Biochemist: The target is TsaE from Bacteroidota, the ATPase subunit of the tRNA threonylcarbamoyltransferase complex: MNFRAPDLPAMEEVAKQLIDLLPDDGIIVVEGEMGAGKTTLITQLCAALGVEDKVSSPTFSLVNEYRTSDDDLIFHFDLYRLEDPEEALDFGIEEYFDQGARCFIEWADRLGSYLPETHYVISIEDQEGTRSITFTKNQ

The starting antibody Fv has heavy (HC) and light (LC) chains, each numbered sequentially: VH: QVQLQQPGTELVNPGASLKMSCKTSGYVIGFVGQHWVKQTPGQGLEWIGAILSSVGLISYSQKFKGKATLTTDTSSSTAYMQLSSLTSEDSAVYYCARIQQEALGYWGQGTSVTVSS VL: QIVLTQSPSSLAVSVGEKVTLSCKSSQSLFIEKENGNNLAWYQQKSGRSPKLLLHWASNRASGVPDRFTGSGSGTDFTLTISSVKAEDLAVYYCQQLIDETMTFGGGTKLEIK

The predicted pose of the binder on its target:
């Protein structure tokens, strides 16, 4: 499925539509070039789920956690600094995947083959100020 | 639930080294920044440094470079700080804390260190 | 190193009064990528660990009462307590985190008359 968001209000509407397509838990990969709007989209997805906290890419962490208005847990990963996917496995990243929470993952390609096979992909591209967003299920 | 547990008190001799612990639970220690903060009685909070061990990132305050050494042990979910060459100026409460969204959302109860002459 | 200067150093107020605490940074704390200011506020009661009140300048941490509000941008930040309660007796610290380096302000001691 494809969406276009020329501005932030349109991004908010796209996020609401994406939440309706997503399950209550699982792995959601958010991919795009640096500066394409990945964290902005995750912010809008979290807002649609009732997160009141500021959503930001972690800088001295690989993961932030948020609570929805229904007290559900969301994990937000930014794996940009991860150079060796075996480090993520050795430190126990699967403990996050096994909690039955939504996991939004930026830079998920850094996990290589350790990324769970069952996940969703949201791709975002900046096309001259308008965001092109695609949604697919990976199995 | 996120918890950080520290020993309550340490009495040490001048010139010694001290390795203090911070036992964690409720998160994966290597993926979240582990911070250490000093507080001298009657004074403010002083950042010592932080470690993000899954990517080998360690940052120290300039004042504590060469004084503090931060490590983690993933198997025991424990963060450590070693202070070297202790003097009376090192007598303080030392907190371990976990970062959450660029701020220290979770704190240990602190270890009170007394360096006696 | 970014220096945070808090004022006043101490003050005493009556229950029900509005309190405004200042934190000034030697450099801008605005993070363009995040469209926000990376400043936090903490409350520390005597004999206890600091407690996070606000992060990203104005976002309340879970369980923090509405009477605590944060404002400001760039280099000038304010913590406001709209109607002080006796339990608000504490020292208040601001904190920044820029380029993986954290610093705290010197603190403001709030006393209740």
């Amino acid at each position: 499925m494809n969406f276009r968001a020329p501005d932030l209000p349109a991004m908010e509407e796209v996020a609401k539509q994406l939440i309706d397509l997503l399950p209550d838990d699982g792995i959601i990969v958010v991919e795009g070039e640096m500066g394409a709007g990945k964290t902005t989209l995750i912010t809008q997805l979290c807002a649609a789920l009732g997160v009141e906290d500021k959503v930001s890419s972690p800088t001295f962490s690989l993961v932030n956690e948020y609570r929805t208005s229904d007290d559900d847990l969301i994990f937000h990963f930014d794996l940009y600094r991860l150079e060796d996917p075996e480090e993520a496995l050795d430190f126990g990243i699967e403990e996050y995947f096994d909690q039955g929470a939504r996991c939004f993952i930026e830079w998920a390609d850094r996990l290589g083959s350790y990324l769970p096979e069952t996940h969703y992909v949201i791709s975002i591209e900046d096309q001259e100020g308008t965001r092109s967003i695609t949604f697919t299920k990976n199995q | 639930q996120v918890q950080l547990q520290q020993p309550g008190t340490e009495l040490v001799n001048p010139g010694a080294s001290l390795k203090m612990s911070c036992k964690t639970s409720g998160y994966v220690i290597g993926f979240v920044g582990q911070h250490w903060v000093k507080q001298t009685p009657g004074q403010g909070l002083e950042w010592i440094g932080a470690i993000l061990s899954s990517v080998g990132l360690i940052s120290y305050s300039q004042k504590f470079k060469g004084k503090a050494t931060l490590t983690t042990d993933t198997s025991s979910s424990t963060a450590y700080m070693q202070l070297s060459s202790l003097t009376s100026e090192d007598s303080a409460v030392y907190y371990c804390a976990r970062i959450q969204q660029e701020a220290l959302g979770y704190w240990g109860q602190g270890t009170s260190v007394t360096v006696s002459s | 190193q970014i220096v945070l200067t808090q004022s006043p150093s101490s003050l005493a107020v009556s229950v029900g009064e509005k309190v405004t605490l200042s934190c000034k940074s030697s450099q801008s704390l605005f993070i363009e990528k995040e469209n926000g200011n990376n400043l936090a506020w903490y409350q520390q009661k005597s004999g206890r660990s600091p407690k996070l009140l606000l992060h990203w300048a104005s976002n309340r941490a879970s369980g923090v009462p509405d009477r605590f509000t944060g404002s400001g941008s760039g280099t000038d930040f304010t913590l406001t307590i709209s109607s002080v309660k006796a339990e608000d007796l504490a020292v208040y610290y601001c904190q920044q985190l820029i380029d993986e380096t954290m610093t705290f302000g010197g603190g403001t001691k709030l006393e209740i008359k």

Structural biologist: All structures and binding effects here are predicted, not measured.

Biochemist: Could HC Leu52Trp weaken the interaction with the target?

Structural biologist: Yes, it is predicted to weaken it greatly. In CDR-H2, tryptophan keeps leucine's contacts with target Phe60 and Ser61 and adds Leu62 and Arg81. However, HC Val55 loses target Leu62 and Leu82, suggesting that the large ring crowds its neighbours.

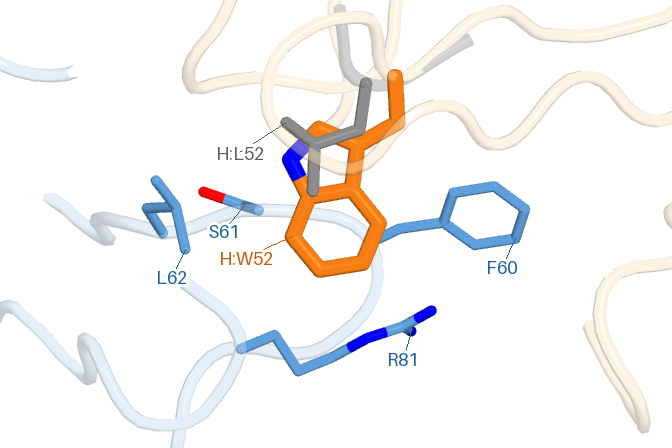
HC Leu52Trp, old side chain gray and new orange, with target Phe60, Ser61, Leu62 and Arg81 in blue. In every panel, a dashed line is a polar contact in that particular model; the description keeps to bonds found in a majority of the models.

Biochemist: If we make HC Gln100Asn, do we lose affinity?

Structural biologist: No, we gain predicted affinity, and this becomes the template for further swaps. Both amides rest against target Glu65 and hydrogen-bond to its backbone. The shorter one may seat CDR-H3 better, since HC Gln101 now reaches target Asp53 and the Glu65 backbone.

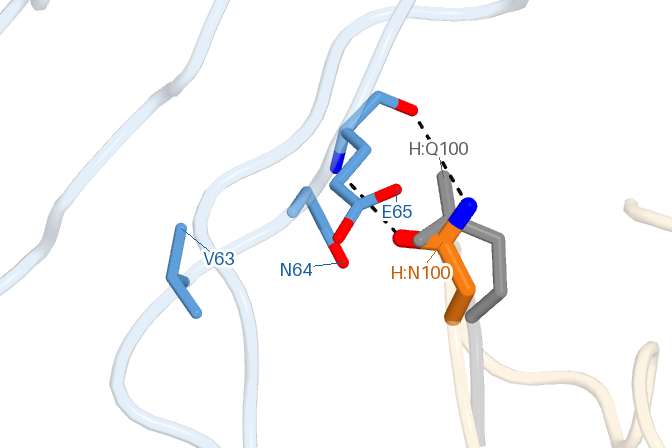
HC Gln100Asn with target Val63, Asn64 and Glu65.

Biochemist: After HC Phe31Leu/Glu102Asp, how well does this binder bind?

Structural biologist: About as well as before, by prediction, so the template stays. In CDR-H1, leucine loses packing against target Leu62 and Ala88 but preserves the backbone hydrogen bonds to Ser61 and Leu62. In CDR-H3, aspartate bonds to target Thr59 as glutamate does.

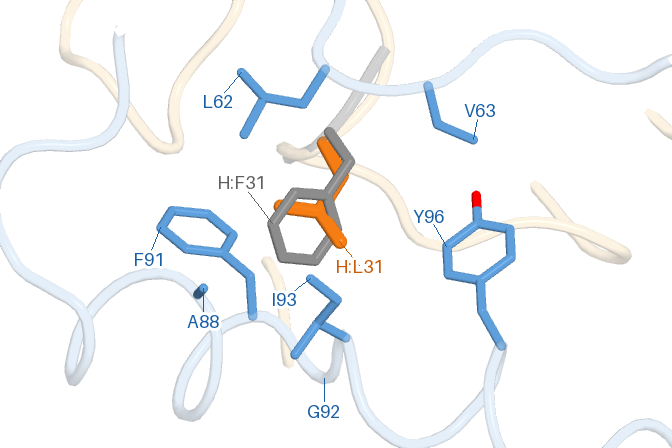
HC Phe31Leu with target Leu62, Ala88, Phe91, Ile93 and Tyr96.

Biochemist: Could HC Ala50Leu/LC Glu100Ala weaken the interaction?

Structural biologist: Yes, weaker binding is expected. HC Ala50 touches target Phe60, whereas leucine makes no lasting contact, and HC Leu57 and Ser59 lose that ring too. The CDR-L3 swap removes a salt bridge to target Arg81. Either swap could be responsible.

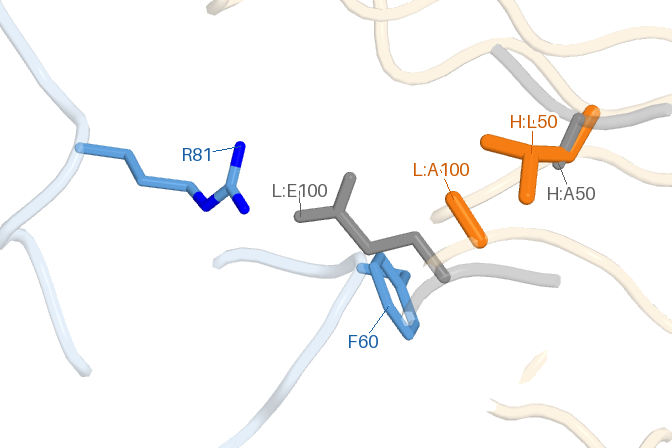
HC Ala50Leu/LC Glu100Ala with target Phe60 and Arg81.

Biochemist: If we make HC Val28Lys/Leu57Gly, do we lose affinity?

Structural biologist: No, predicted affinity is kept, and so is the existing template. Lysine retains valine's contacts with target Glu95 and Tyr96 and adds a salt bridge to Glu95, while glycine gives up most of leucine's contact with target Phe60. Gain and loss may cancel.

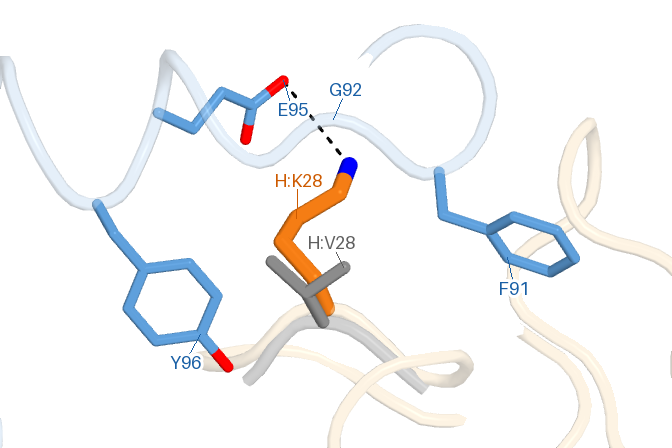
HC Val28Lys with target Gly92, Glu95 and Tyr96.

Biochemist: After HC Phe31Val/Arg98Met, how well does it bind?

Structural biologist: Modelled binding is about the same, and neither swap is adopted. Valine loses target Ala88 and Phe91 but keeps the backbone bonds, which may matter more than the ring. Methionine, being uncharged, forfeits the CDR-H3 salt bridge to target Glu65.

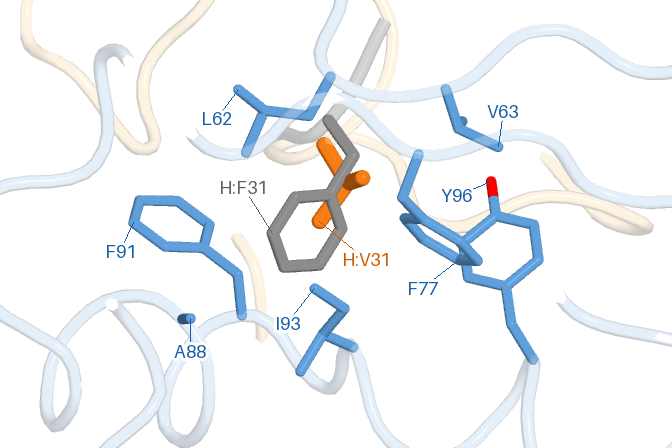
HC Phe31Val with target Leu62, Ala88, Phe91, Ile93 and Tyr96.

Biochemist: Could HC Phe31Leu/Ser54Leu weaken the interaction?

Structural biologist: Unlikely; it is predicted to strengthen it, and both swaps join the template. HC Ser54 touches only target Phe91, while leucine also reaches Leu62, Leu82, Glu87 and Ala88. HC Leu31 withdraws from part of this largely hydrophobic patch, so the two swaps may complement each other.

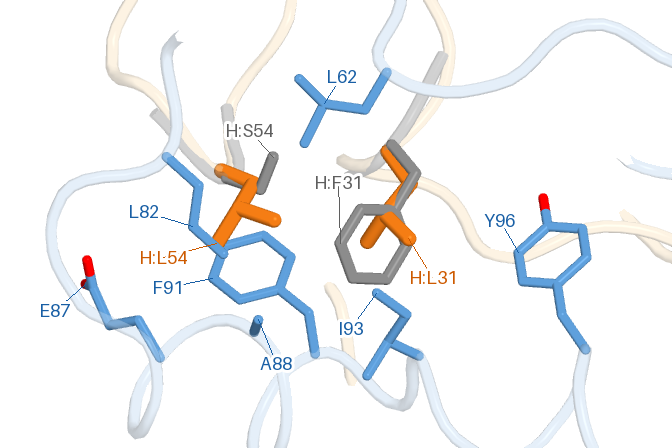
HC Phe31Leu/Ser54Leu with target Leu62, Leu82, Ala88, Phe91 and Tyr96.

Biochemist: If we make HC Leu54Phe/Val55Tyr, do we lose affinity?

Structural biologist: Yes, computed affinity falls sharply. Phenylalanine meets the same residues as leucine, and tyrosine adds packing and a hydrogen bond at target Leu82, although HC Ser59 loses target Phe60. The contacts hardly explain such a drop; adjacent rings may strain CDR-H2.

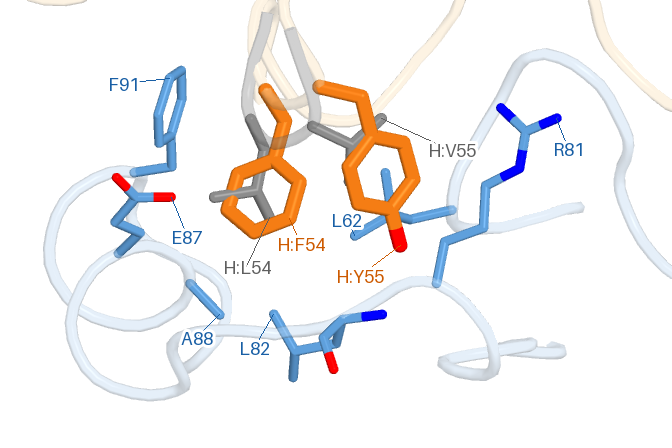
HC Leu54Phe/Val55Tyr with target Leu62, Arg81, Leu82 and Phe91.

Biochemist: After HC Gly105Asp/LC Glu100Phe, how well does it bind?

Structural biologist: Better than before, according to the prediction, making this the new template. LC Phe100 trades the salt bridge with target Arg81 for contact with Thr59, while still touching Phe60. In CDR-H3, neither HC Gly105 nor Asp105 steadily contacts the target. This round cannot separate the two effects.

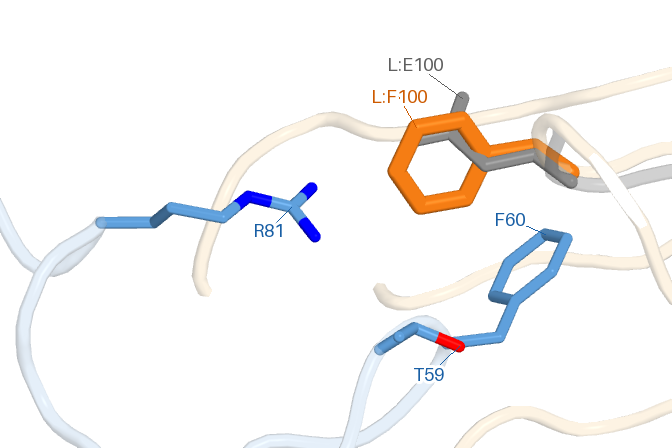
LC Glu100Phe with target Thr59, Phe60 and Arg81.

Biochemist: Could HC Leu54Ala/LC Phe100Tyr weaken the interaction?

Structural biologist: Unlikely; it is expected to stay similar, leaving the template unchanged. Alanine retains only target Phe91 from leucine's patch, while tyrosine keeps the ring contacts and adds a hydrogen bond to target Arg81. Either that compensates, or HC Leu54 matters less than its contacts suggest.

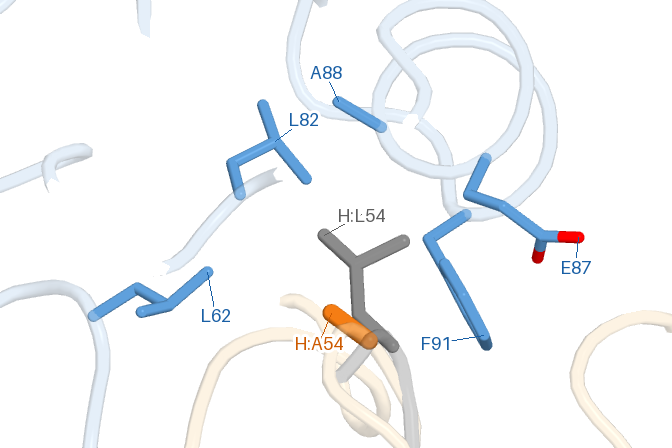
HC Leu54Ala with target Leu62, Leu82, Glu87, Ala88 and Phe91.

Biochemist: If we make HC Glu102Tyr, do we lose affinity?

Structural biologist: No, predicted affinity holds level, and the template stands. Tyrosine abandons the hydrogen bonds to target Thr59 and leans on Phe60 instead. HC His35 and Ala50 lose that ring, but HC Gln101 gains bonds to the target backbone at Lys54 and Ser56, perhaps balancing the losses.

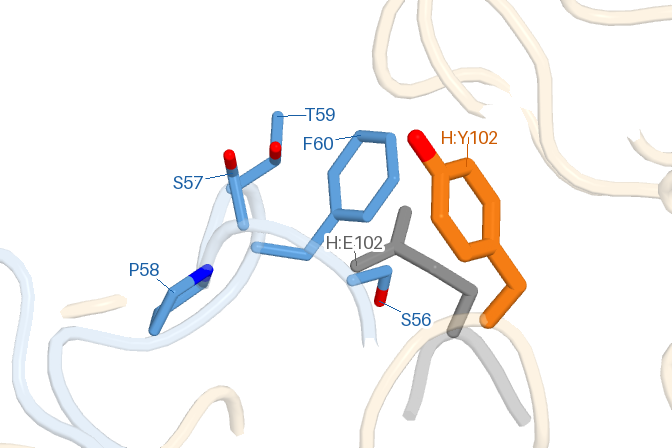
HC Glu102Tyr with target Ser56, Thr59 and Phe60.

Biochemist: After LC Phe100Glu, how well does it bind?

Structural biologist: Predictions put it about level with the template, which keeps phenylalanine. Glutamate restores the salt bridge to target Arg81 and loses Thr59. Since reverting changes little, HC Gly105Asp may have contributed to the earlier gain, though no direct contact explains how.

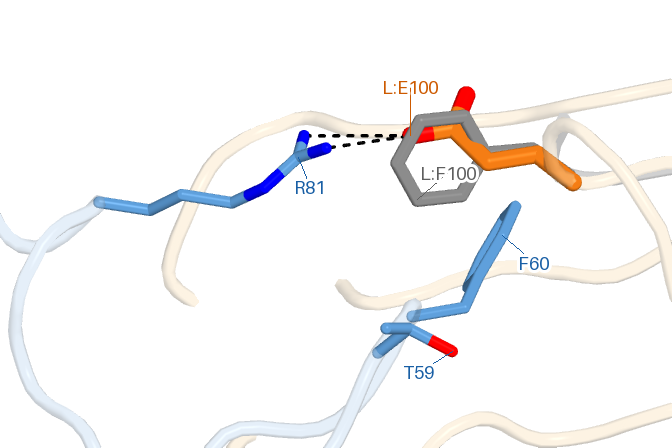
LC Phe100Glu with target Thr59, Phe60 and Arg81.

Biochemist: Could HC Gly30Pro/Gly33His weaken the interaction?

Structural biologist: Yes, the modelled interaction is far weaker. Proline presses closer to target Phe91, but histidine loses glycine's backbone bond to target Phe60, bonding to Ser61 instead. It also lies against Phe60, which HC His35 and Ala50 no longer touch. CDR-H1 may need glycine's small size or flexibility at one or both sites.

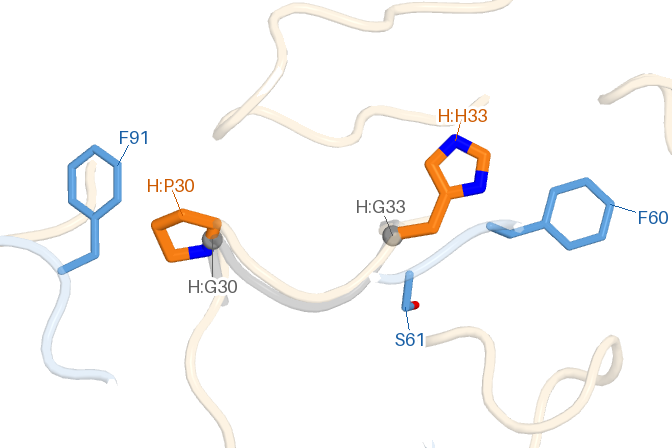
HC Gly30Pro/Gly33His with target Phe60, Ser61 and Phe91.

Biochemist: If we make HC Arg98Tyr, do we lose affinity?

Structural biologist: Yes, predicted affinity falls. The salt bridge to target Glu65 disappears, and LC Glu34 and Trp56 lose contacts with target Ser57 and Ser56, respectively. Methionine also lacks that bridge yet is tolerated in its paired round, so tyrosine's shape may be part of the cost.

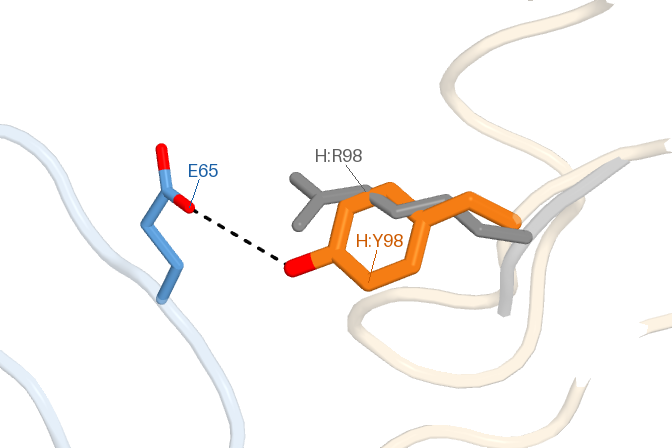
HC Arg98Tyr with target Glu65.

Biochemist: After HC Asn100His/Gln101Ile, how well does it bind?

Structural biologist: Less well than before, by prediction. Histidine keeps the hydrogen bond to the target Glu65 backbone and adds packing against Asn64. Isoleucine still touches target Asp53 and Tyr66 but cannot make glutamine's side-chain bond to Glu65. That loss may matter, though neither swap is isolated.

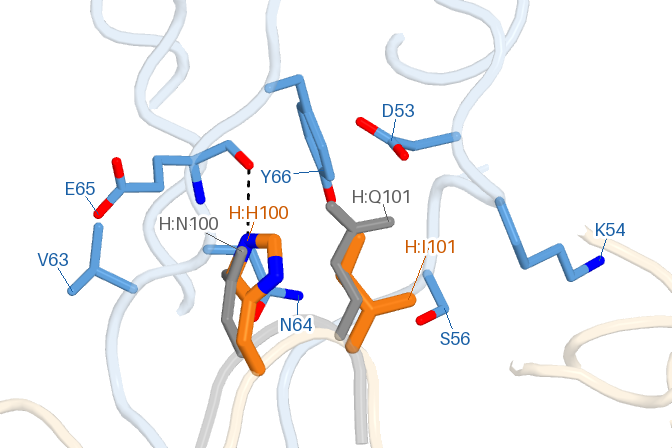
HC Asn100His/Gln101Ile with target Asp53, Asn64, Glu65 and Tyr66.

Biochemist: Could HC Asn100Thr weaken the interaction?

Structural biologist: Yes, it is expected to. Threonine keeps the bond to the target Glu65 backbone and adds one to Asn64, but no longer nestles against Glu65. Its branched shape may suit this strand less well than asparagine's, despite the extra bond.

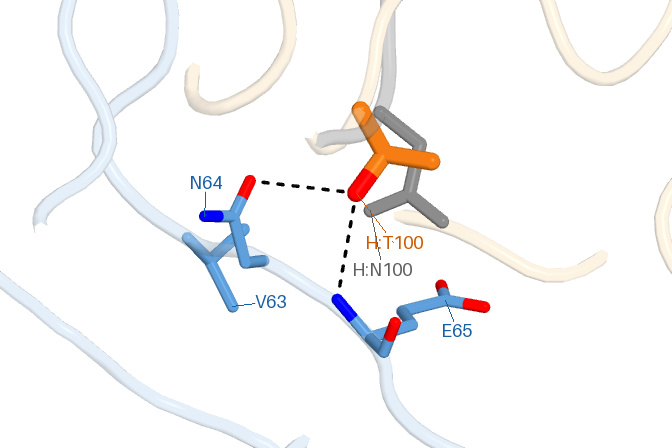
HC Asn100Thr with target Val63, Asn64 and Glu65.

Biochemist: If we make HC Leu52Trp/Leu57Phe, do we lose affinity?

Structural biologist: Yes, computed affinity drops. Phenylalanine touches target Phe60 as leucine does, and tryptophan again extends to target Leu62 and Arg81. No lost contact explains the result, but it agrees with the first round, where tryptophan alone is unfavourable.

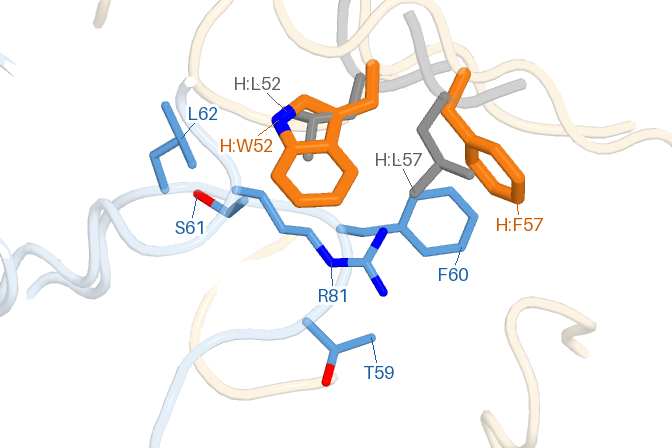
HC Leu52Trp/Leu57Phe with target Phe60, Ser61, Leu62 and Arg81.

Biochemist: Which design comes out best?

Structural biologist: The template carrying HC Phe31Leu/Ser54Leu/Gln100Asn/Gly105Asp and LC Glu100Phe. It is predicted to bind far better than the start, with a confidently modelled interface: VH: QVQLQQPGTELVNPGASLKMSCKTSGYVIGLVGQHWVKQTPGQGLEWIGAILSLVGLISYSQKFKGKATLTTDTSSSTAYMQLSSLTSEDSAVYYCARINQEALDYWGQGTSVTVSS VL: QIVLTQSPSSLAVSVGEKVTLSCKSSQSLFIEKENGNNLAWYQQKSGRSPKLLLHWASNRASGVPDRFTGSGSGTDFTLTISSVKAEDLAVYYCQQLIDFTMTFGGGTKLEIK

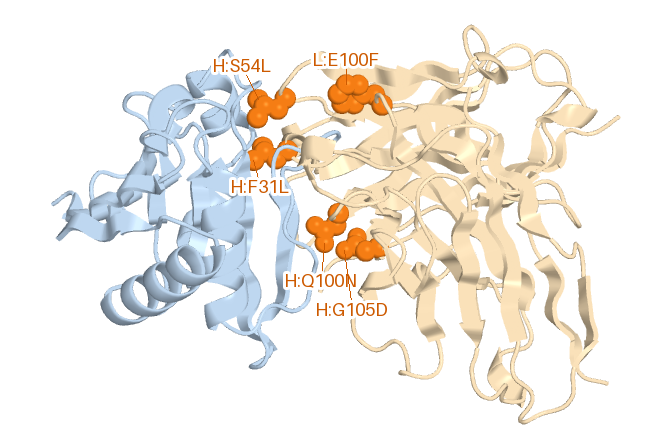
The final complex, target pale blue and binder pale orange, with side chains that differ from the start as orange spheres.

Biochemist: What does this target want from a binder?

Structural biologist: The predictions favour a close fit around target Phe60, lined by HC His35, Ala50, Leu52, Leu57, Ser59 and Ile99, with LC Leu97 and Phe100. Backbone bonds from HC Gly33 and Leu31 hold target Phe60 through Leu62. Beside them, moderately sized hydrophobic residues at HC 28, 31, 54 and 55 cover the surface around target Leu62, Phe91 and Tyr96, although leucine at HC 54 is not shown to be essential.

Along target Asn64 to Tyr66, they favour polar side chains: asparagine at HC 100, the clearest single gain, with glutamine at HC 101 and arginine at HC 98. Aspartate at HC 105 may help indirectly, while HC 102 and LC 100 accept acidic or aromatic residues.

They mostly disfavour added bulk: tryptophan at HC 52, tyrosine at HC 98, paired aromatics at HC 54 and 55 and, judging only from combined swaps, larger residues at HC 30, 33 or 50. Threonine at HC 100 also fares worse. Extra contacts alone do not ensure better predicted binding.